Antibody Fv design against a Prosthecochloris FeoC-domain protein

A target lysine, ringed by three acidic light-chain side chains in the starting model, marks this largely helical site on an HTH-type FeoC domain-containing transcriptional regulator from Prosthecochloris. All structures and binding effects described here are computed, not measured.

Target sequence: MSLVDLKDYLQKRKRVSIGDLSIHFRTSSTALEPMLEHWVRKGSVQKVAHEGCCQGTHVGCSCGGNHQEWYEWTGG

Starting antibody Fv: VH: EVQLVESGGGLVQPGGSLRLSCAASGFTLSSFETTWVRQAPGKGLEWVSYIYSSGGYTYYADSVKGRFTISRDNSKNTLYLQMNSLRAEDTAVYYCARLPVYNTDEPEEVWGQGTLVTVSS VL: DIQMTQSPSSLSASVGDRVTITCQASQDIENELNWYQQKPGKAPKLLIYDASNLATGVPSRFSGSGSGTDFTFTISSLQPEDIATYYCQQDLYLPWTFGQGTKVEIK

The predicted pose of the binder on its target:
């Protein structure tokens, strides 16, 4: 899979976890990280901060899961 | 002030080794993708290696694979390039650079001044 | 590897002239093409990113255009401080590659 394939999918999904990307592209999180970092520094994608995990203040918080890192399409 | 300063260059014989250092100041090195770029005397630019912000993934140009290793020491805020089995064609000025993050507070691409590596008998 | 070919290799122009440099990629790189300026004895400086975006603090006389395989860099009115070598660089596919450079001089 290519950097363009990743960009197109993020543009379509708008917001997706690294775990879901790994499953979709059949590609390890380690291999995806530099590709995602490319689009983040280009300003097309933003990494969504995951705060308050295991503090019990937010519905749907998950600790230690592969889905804690999320990426959001911000490009035009 | 955001700054990168390279050191560790010098004269070395073929087959020898050198470690280049790139000291960062004014920003946290582990928050950025960083890279090494080289330029042989009188020649163009050649991308050598990078390390992404978390440090778990690295890439190398084919001409240096297996001989060069990029690494980072976050406690010293310093990027390294370990160069082994040096060859005459590795003679160059080596630059380190911080890649920009566009549309943020950190849009600036930052380069060091370079350090010269000469590989000669 | 994607080869980047710049044209011309060198040029001389007068202050105030419009200068145009072209860059051709051996494969489609969409808009992922950057332009760098390098003055003698100095590190490269990013001028244009993603074909057409002006980097922070870069004068508006510098511009870029193109997509796919054919790209153009323009200095609308050449200034004495623009004496440098200019490089295009693609960053869509690894290894990232530079053009061979274009040396710009003042007549």
């Amino acid at each position: 899979m290519s950097l363009v394939d990743l960009k197109d999918y993020l543009q379509k999904r708008k917001r997706v976890s690294i775990g879901d990307l790994s499953i979709h592209f059949r590609t390890s999180s380690t291999a995806l990280e530099p590709m995602l970092e490319h689009w983040v520094r280009k300003g097309s994608v933003q990494k969504v901060a995951h705060e308050g995990c295991c503090q019990g203040t937010h519905v749907g918080c998950s600790c230690g899961g592969n889905h804690q890192e999320w990426y959001e399409w911000t490009g035009g | 002030e955001v700054q990168l300063v390279e050191s560790g260059g010098g004269l070395v014989q073929p087959g020898g080794s050198l470690r280049l250092s790139c000291a960062a100041s004014g920003f946290t090195l582990s928050s950025f993708e960083t890279t090494w770029v080289r330029q042989a005397p009188g020649k163009g630019l050649e991308w050598v290696s990078y390390i992404y912000s978390s440090g778990g993934y690295t890439y190398y140009a084919d001409s240096v694979k297996g001989r060069f290793t990029i690494s980072r020491d976050n406690s010293k805020n310093t990027l390294y390039l370990q160069m082994n089995s040096l060859r005459a064609e590795d003679t160059a000025v080596y630059y380190c650079a911080r890649l920009p993050v566009y549309n943020t507070d950190e849009p600036e691409e930052v380069w060091g001044q370079g350090t010269l590596v000469t590989v000669s008998s | 590897d994607i080869q980047m070919t710049q044209s011309p290799s060198s040029l001389s122009a007068s202050v105030g002239d419009r200068v145009t440099i072209t860059c051709q990629a051996s494969q489609d790189i969409e808009n992922e093409l950057n332009w760098y300026q390098q003055k003698p004895g100095k590190a490269p400086k990013l001028l244009i990113y993603d074909a057409s975006n002006l980097a922070t603090g870069v004068p508006s006389r510098f511009s870029g255009s193109g997509s796919g395989t054919d790209f153009t860099f323009t200095i609308s009115s050449l200034q004495p401080e623009d004496i440098a070598t200019y490089y295009c660089q693609q960053d869509l596919y690894l290894p990232w590659t530079f053009g061979q450079g274009t040396k710009v001089e003042i007549k």

Numbering is sequential along each chain. The lysine is target Lys42, which forms salt bridges with light-chain Glu32, Asp50 and Asp91, while its neighbour Arg41 pairs with heavy-chain Glu33. Each trial is compared with the reference, the best design up to that point.

Trial 1. Tryptophan in place of heavy-chain Val101, in CDR-H3, is predicted to leave binding about the same. Valine touches only target Arg41, whereas the indole also reaches Glu37 and Val40. The wider contact brings no evident gain here, and the edit is not kept.

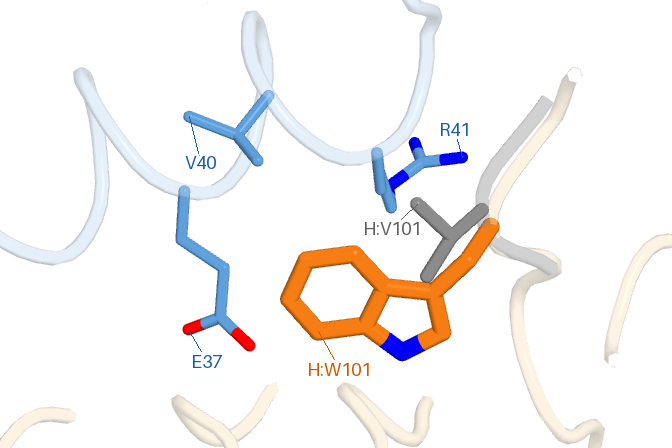
Tryptophan in place of heavy-chain Val101 near target Glu37, Val40 and Arg41, with the old side chain gray, the new one orange and target residues blue. In every panel, a dashed line is a polar contact in that particular model; the text counts only contacts that most of the models share.

Trial 2. Phenylalanine in place of heavy-chain Leu99 (CDR-H3), with leucine in place of light-chain Asn34 (CDR-L1), is predicted to impair binding. In the reference, Leu99 rests on target Arg41 and Asn34 grazes Lys42. The variant cannot be placed reliably on the target, so the cause is unclear. Both edits are dropped.

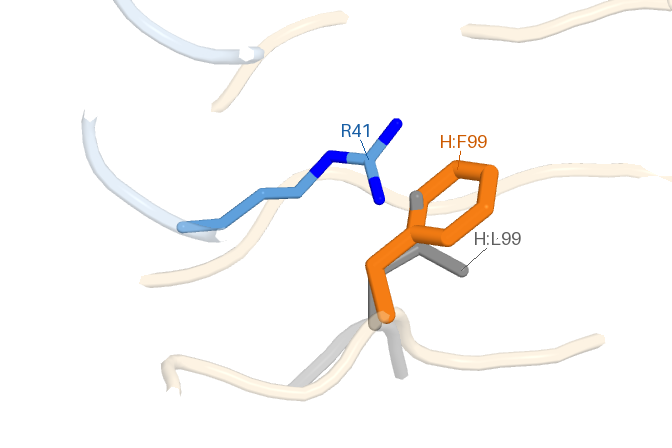
Phenylalanine in place of heavy-chain Leu99, with target Arg41.

Trial 3. Phenylalanine in place of light-chain Trp96, in CDR-L3, is predicted to improve binding. Tryptophan only brushes target Arg41, but phenylalanine lies against Leu3 and His38. Light-chain Leu94 also gains contact with Leu3, and light-chain Asp91 with Lys42, suggesting that the smaller ring lets the loop settle closer. This design becomes the reference.

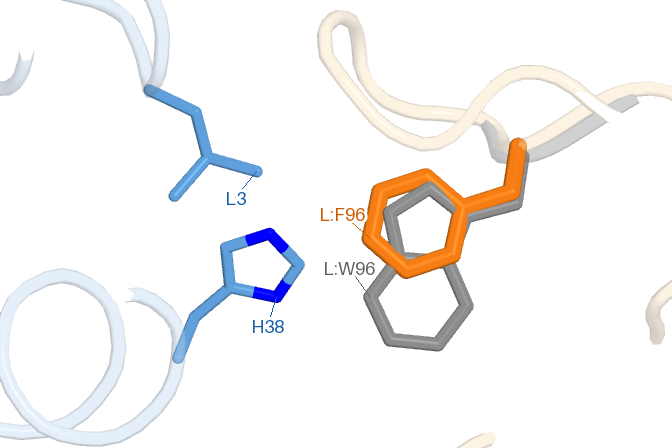
Phenylalanine in place of light-chain Trp96 near target Leu3 and His38, with the old binder laid onto the new pose.

Trial 4. Methionine in place of light-chain Leu92, in CDR-L3, is predicted to destabilize the complex. Leucine spans target Val4 and Trp39, while methionine keeps only Val4. Hydrogen bonds from light-chain Asn31 to target Lys7 and from heavy-chain Glu33 to the target His38 backbone also disappear. The branched side chain probably fits this hydrophobic patch better, and Leu92 stays.

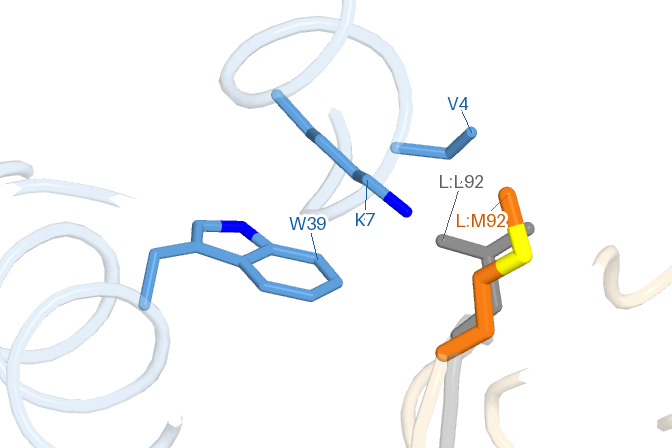
Methionine in place of light-chain Leu92, with target Val4, Lys7 and Trp39.

Trial 5. Tryptophan in place of heavy-chain Val101, now with leucine in place of heavy-chain Tyr102, is predicted to stabilize the complex. Trp101 covers target Val40 as well as Arg41. Leu102 preserves the tyrosine's backbone hydrogen bond with Arg41 and its packing against Lys42, though heavy-chain Glu33 loses its bond to the target His38 backbone. Tryptophan alone made no difference in trial 1, but that design lacked light-chain Phe96, so leucine cannot simply take the credit. Both edits enter the reference.

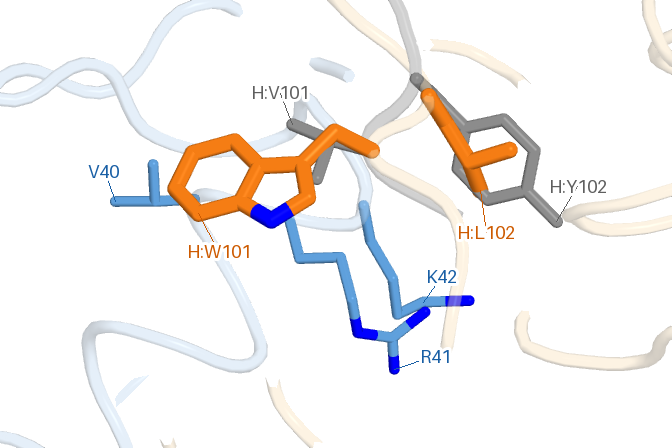
Tryptophan in place of heavy-chain Val101 and leucine in place of Tyr102, with target Val40, Arg41 and Lys42.

Trial 6. Tyrosine in place of heavy-chain Phe32, in CDR-H1, is predicted to be harmless but no help. Phenylalanine has no consistent target contact, and tyrosine merely skims Glu37. The reference is unchanged.

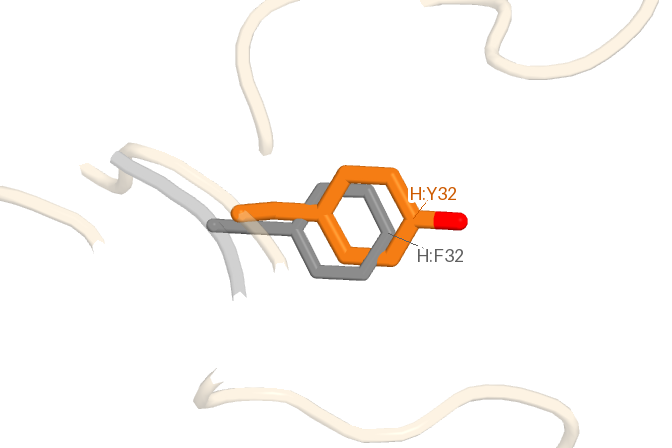
Tyrosine in place of heavy-chain Phe32, with no target residue close enough to draw.

Trial 7. Lysine in place of heavy-chain Tyr52 and threonine in place of heavy-chain Tyr57, both in CDR-H2, are together predicted to be harmful. Lys52 still lies against target Pro34 and Glu37 but makes no salt bridge. Thr57 keeps Pro34, losing the tyrosine's contacts with Thr30 and Ala31, including a hydrogen bond to the Ala31 backbone. Aromatic rings stack well on proline, and their removal may outweigh a new bond from heavy-chain Asn103 to the target Gly43 backbone. Both tyrosines stay.

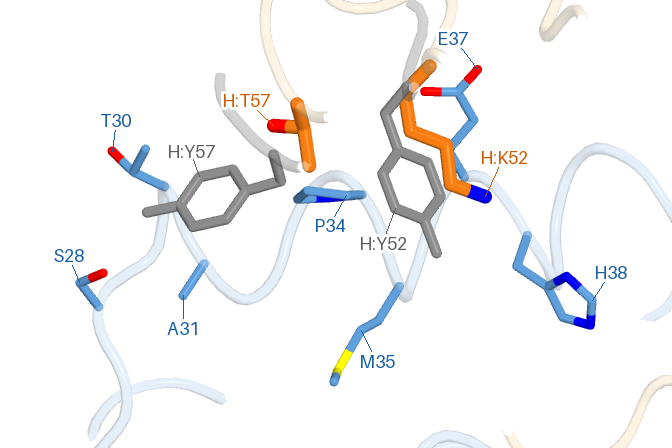
Lysine in place of heavy-chain Tyr52 and threonine in place of Tyr57, near target Thr30, Ala31, Pro34 and Glu37.

Trial 8. Lysine in place of light-chain Glu30 (CDR-L1), with leucine in place of light-chain Tyr93 (CDR-L3), is predicted to impair binding severely. Glu30 forms a salt bridge with target Lys7, despite lying near the like-charged Asp8. Lys30 pairs with Asp8 instead and touches Val4, which Leu93 contacts as the tyrosine did. Giving up Lys7 is a plausible cause, although the edits are not separated. Neither is kept.

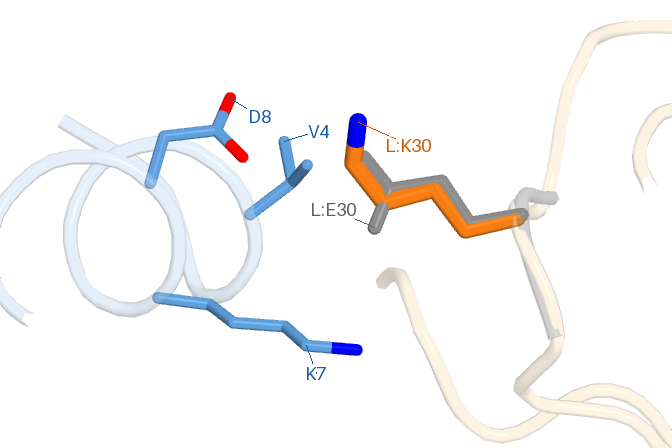
Lysine in place of light-chain Glu30, with target Val4, Lys7 and Asp8.

Trial 9. Lysine in place of heavy-chain Ser54 (CDR-H2), with tyrosine in place of light-chain Leu94 (CDR-L3), is predicted to be helpful. Ser54 grazes target Glu37, and Lys54 has no stable partner. Tyr94 lies on target Leu3 as leucine did, while heavy-chain Tyr57 loses Thr30 and Ala31. These contacts do not explain the gain; a broader ring over Leu3 or long-range attraction to Glu37 might contribute. Both edits join the reference.

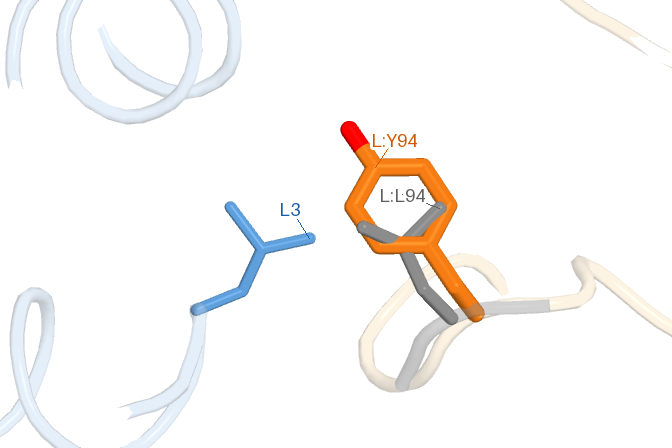
Tyrosine in place of light-chain Leu94, with target Leu3.

Trial 10. Lysine in place of light-chain Leu92, with tryptophan in place of light-chain Tyr94, is predicted to destabilize the complex greatly. The original residues cover target Leu3, Val4 and Trp39, and the variant yields no dependable pose. A charge on this hydrophobic patch could be costly, as could the larger ring. Both edits are discarded.

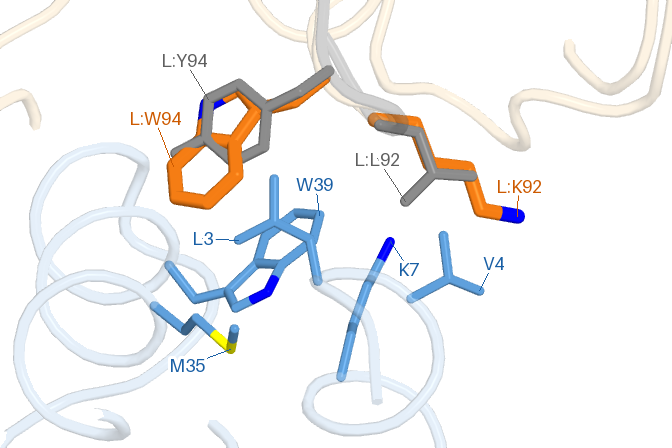
Lysine in place of light-chain Leu92 and tryptophan in place of Tyr94, near target Leu3, Val4, Lys7 and Trp39.

Trial 11. Tyrosine in place of heavy-chain Phe32, tested on the current reference, is predicted to be neutral again. Neither ring makes lasting contact with the target, and Phe32 remains.

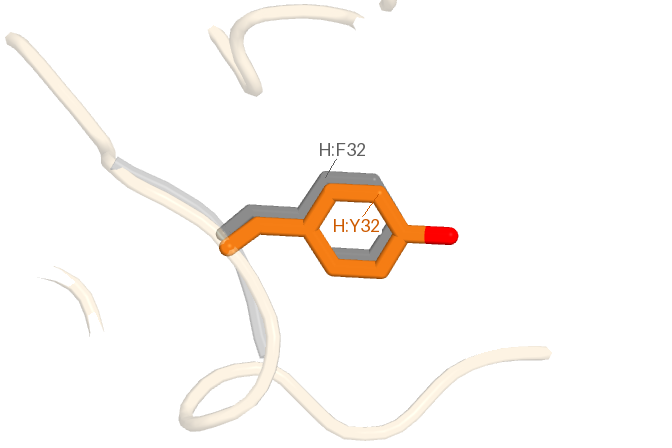
Tyrosine in place of heavy-chain Phe32, with no target residue within drawing range.

Trial 12. Serine in place of heavy-chain Thr104 and glycine in place of heavy-chain Asp105 are predicted to have little joint effect on binding. These CDR-H3 positions do not steadily engage the target before or after, and the reference stands.

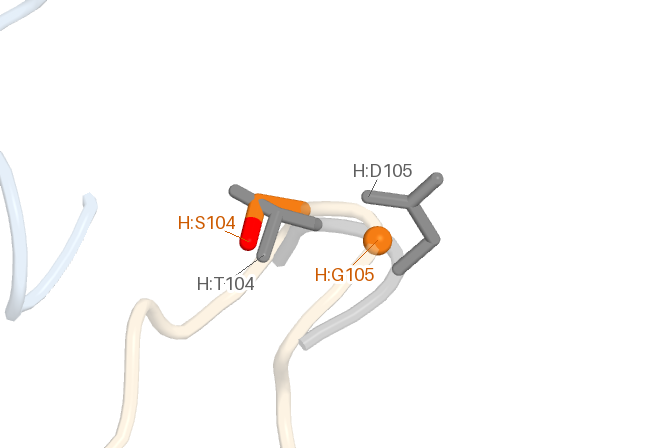
Serine in place of heavy-chain Thr104 and glycine in place of Asp105, with no target residue near enough to show.

Trial 13. Serine in place of heavy-chain Tyr57, with glycine in place of heavy-chain Leu102, is predicted to be very harmful. Ser57 still touches target Pro34. Gly102 keeps the backbone hydrogen bond with Arg41 but has no side chain to lay against Lys42, and heavy-chain Trp101 loses Val40. Reduced packing and a looser CDR-H3 may both matter. The pair is rejected.

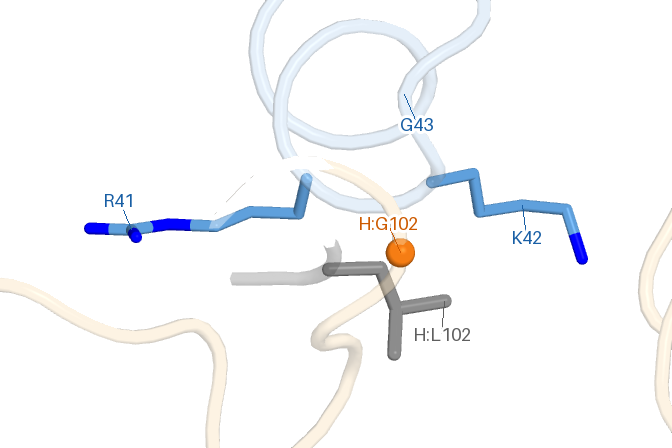
Glycine in place of heavy-chain Leu102, with target Arg41, Lys42 and Gly43.

Trial 14. Serine in place of heavy-chain Thr104, this time alone, is predicted to make no real difference. Neither residue has a regular target partner, and threonine is retained.

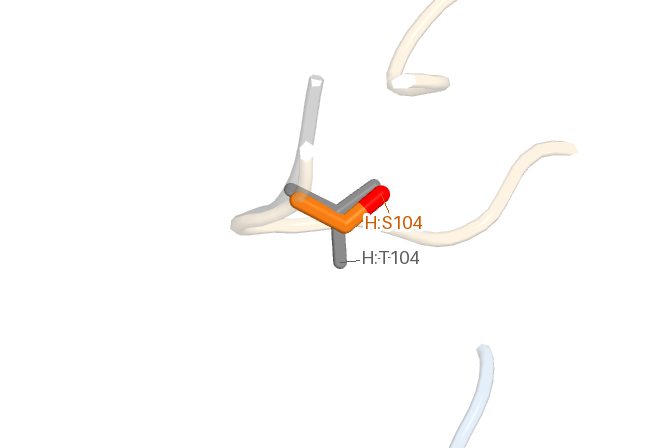
Serine in place of heavy-chain Thr104, with no target residue close enough to draw.

Trial 15. Isoleucine in place of heavy-chain Leu99, with phenylalanine in place of light-chain Tyr94, is predicted to impair binding sharply. Ile99 gives up the leucine's contact with target Arg41, whereas Phe94 stays on Leu3. Target Glu37 also loses its contact with heavy-chain Trp101 and its hydrogen bond to the heavy-chain Ser53 backbone. The losses point toward position 99, though the missing tyrosine hydroxyl cannot be excluded. Neither edit is adopted.

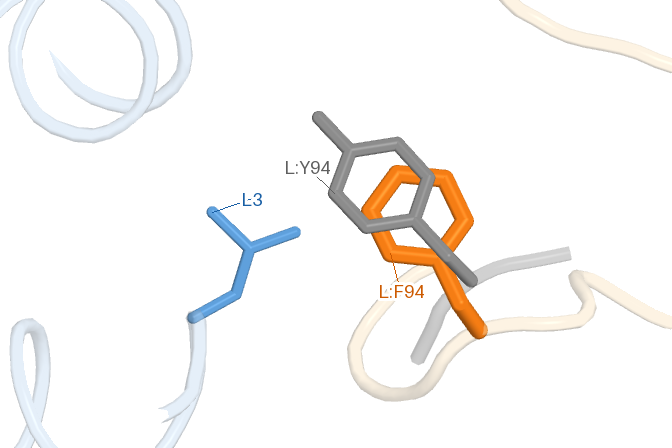
Phenylalanine in place of light-chain Tyr94, with target Leu3.

Trial 16. Isoleucine in place of heavy-chain Trp101 is predicted to destabilize the complex. The indole spans target Glu37, Val40 and Arg41, but isoleucine reaches only Arg41, which heavy-chain Leu102 now also packs against. Broad coverage appears to matter in this design, although it gave no advantage in trial 1. Trp101 stays.

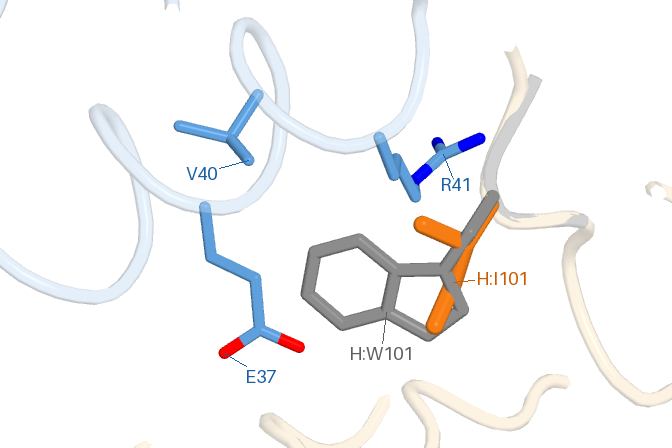
Isoleucine in place of heavy-chain Trp101, with target Glu37, Val40 and Arg41.

Trial 17. Valine in place of heavy-chain Trp101 and tryptophan in place of light-chain Phe96, both starting residues, are predicted to impair binding greatly. Val101 scarcely reaches target Arg41, and Trp96 loses Leu3 and only skims His38 and Arg41. Backbone hydrogen bonds from heavy-chain Ser53 to target Glu37 and from light-chain Asp91 to target His38 also go, suggesting a looser fit across both chains. The reference holds.

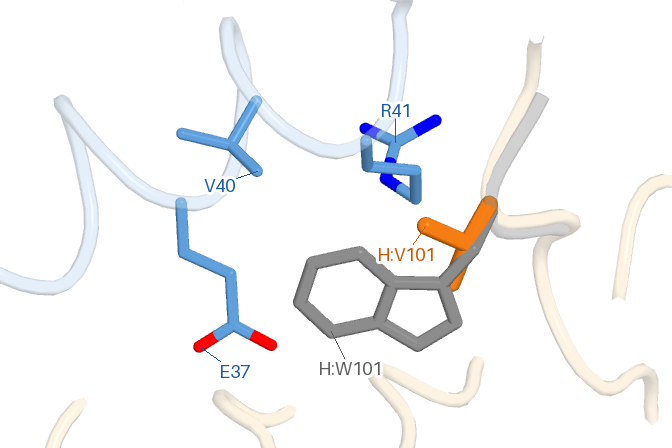
Valine in place of heavy-chain Trp101, with target Glu37, Val40 and Arg41.

Trial 18. Proline in place of light-chain Glu32 (CDR-L1), with tyrosine in place of light-chain Phe96, is predicted to be highly harmful. Glu32 bridges target Lys7 and Lys42 and rests on Trp39, while Phe96 lies against Leu3 and His38. The variant's pose is too uncertain to interpret, but proline cannot form either salt bridge, and the added hydroxyl may also fit poorly. Both edits are dropped.

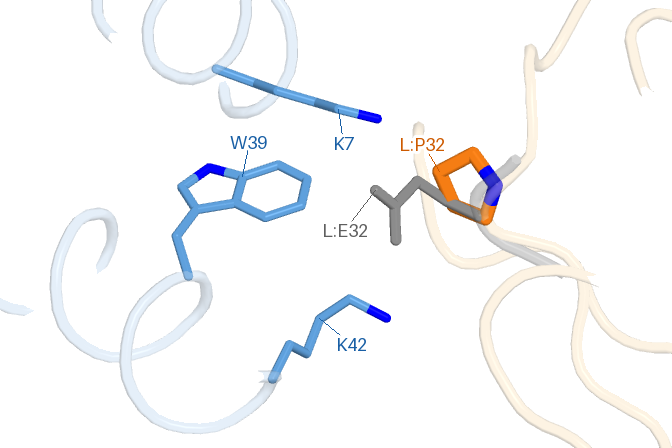
Proline in place of light-chain Glu32 near target Lys7, Trp39 and Lys42, with the variant laid onto the earlier design's pose.

The best design overall comes from trial 9 and carries heavy-chain Lys54, Trp101 and Leu102 with light-chain Tyr94 and Phe96. Its interface is modelled with confidence, and it is predicted to bind far better than the starting design.

Final antibody Fv: VH: EVQLVESGGGLVQPGGSLRLSCAASGFTLSSFETTWVRQAPGKGLEWVSYIYSKGGYTYYADSVKGRFTISRDNSKNTLYLQMNSLRAEDTAVYYCARLPWLNTDEPEEVWGQGTLVTVSS VL: DIQMTQSPSSLSASVGDRVTITCQASQDIENELNWYQQKPGKAPKLLIYDASNLATGVPSRFSGSGSGTDFTFTISSLQPEDIATYYCQQDLYYPFTFGQGTKVEIK

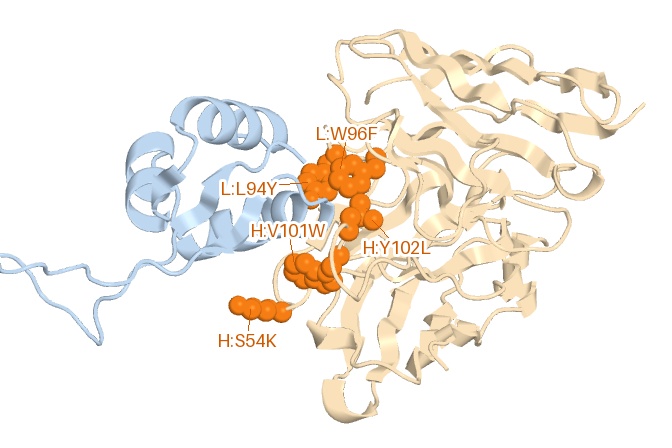
The final complex, with the target pale blue, the binder pale orange and side chains that differ from the start as orange spheres.

The predictions favor acidic partners for the target's basic residues: light-chain Glu30 and Glu32 for Lys7, light-chain Glu32, Asp50 and Asp91 for Lys42, and heavy-chain Glu33 for Arg41. Around these salt bridges they favor well-fitted hydrophobic packing. Light-chain Leu92 covers target Val4 and Trp39, and light-chain Phe96 suits Leu3 and His38 better than tryptophan. Heavy-chain Trp101 spans target Glu37, Val40 and Arg41. Less directly supported are heavy-chain Leu99 on Arg41, heavy-chain Leu102 on Lys42, heavy-chain Tyr52 and Tyr57 over Pro34, and light-chain Tyr94 on Leu3.

Conservative edits at heavy-chain 32 and 104 offer no predicted benefit. Single edits argue against methionine at light-chain 92 and, in the final design, a smaller side chain at heavy-chain 101. Paired edits, with less certainty, argue against removing the light-chain acids, placing a charge on the hydrophobic patch, replacing heavy-chain Leu99, or trimming the side chains that cover target Pro34 and Lys42.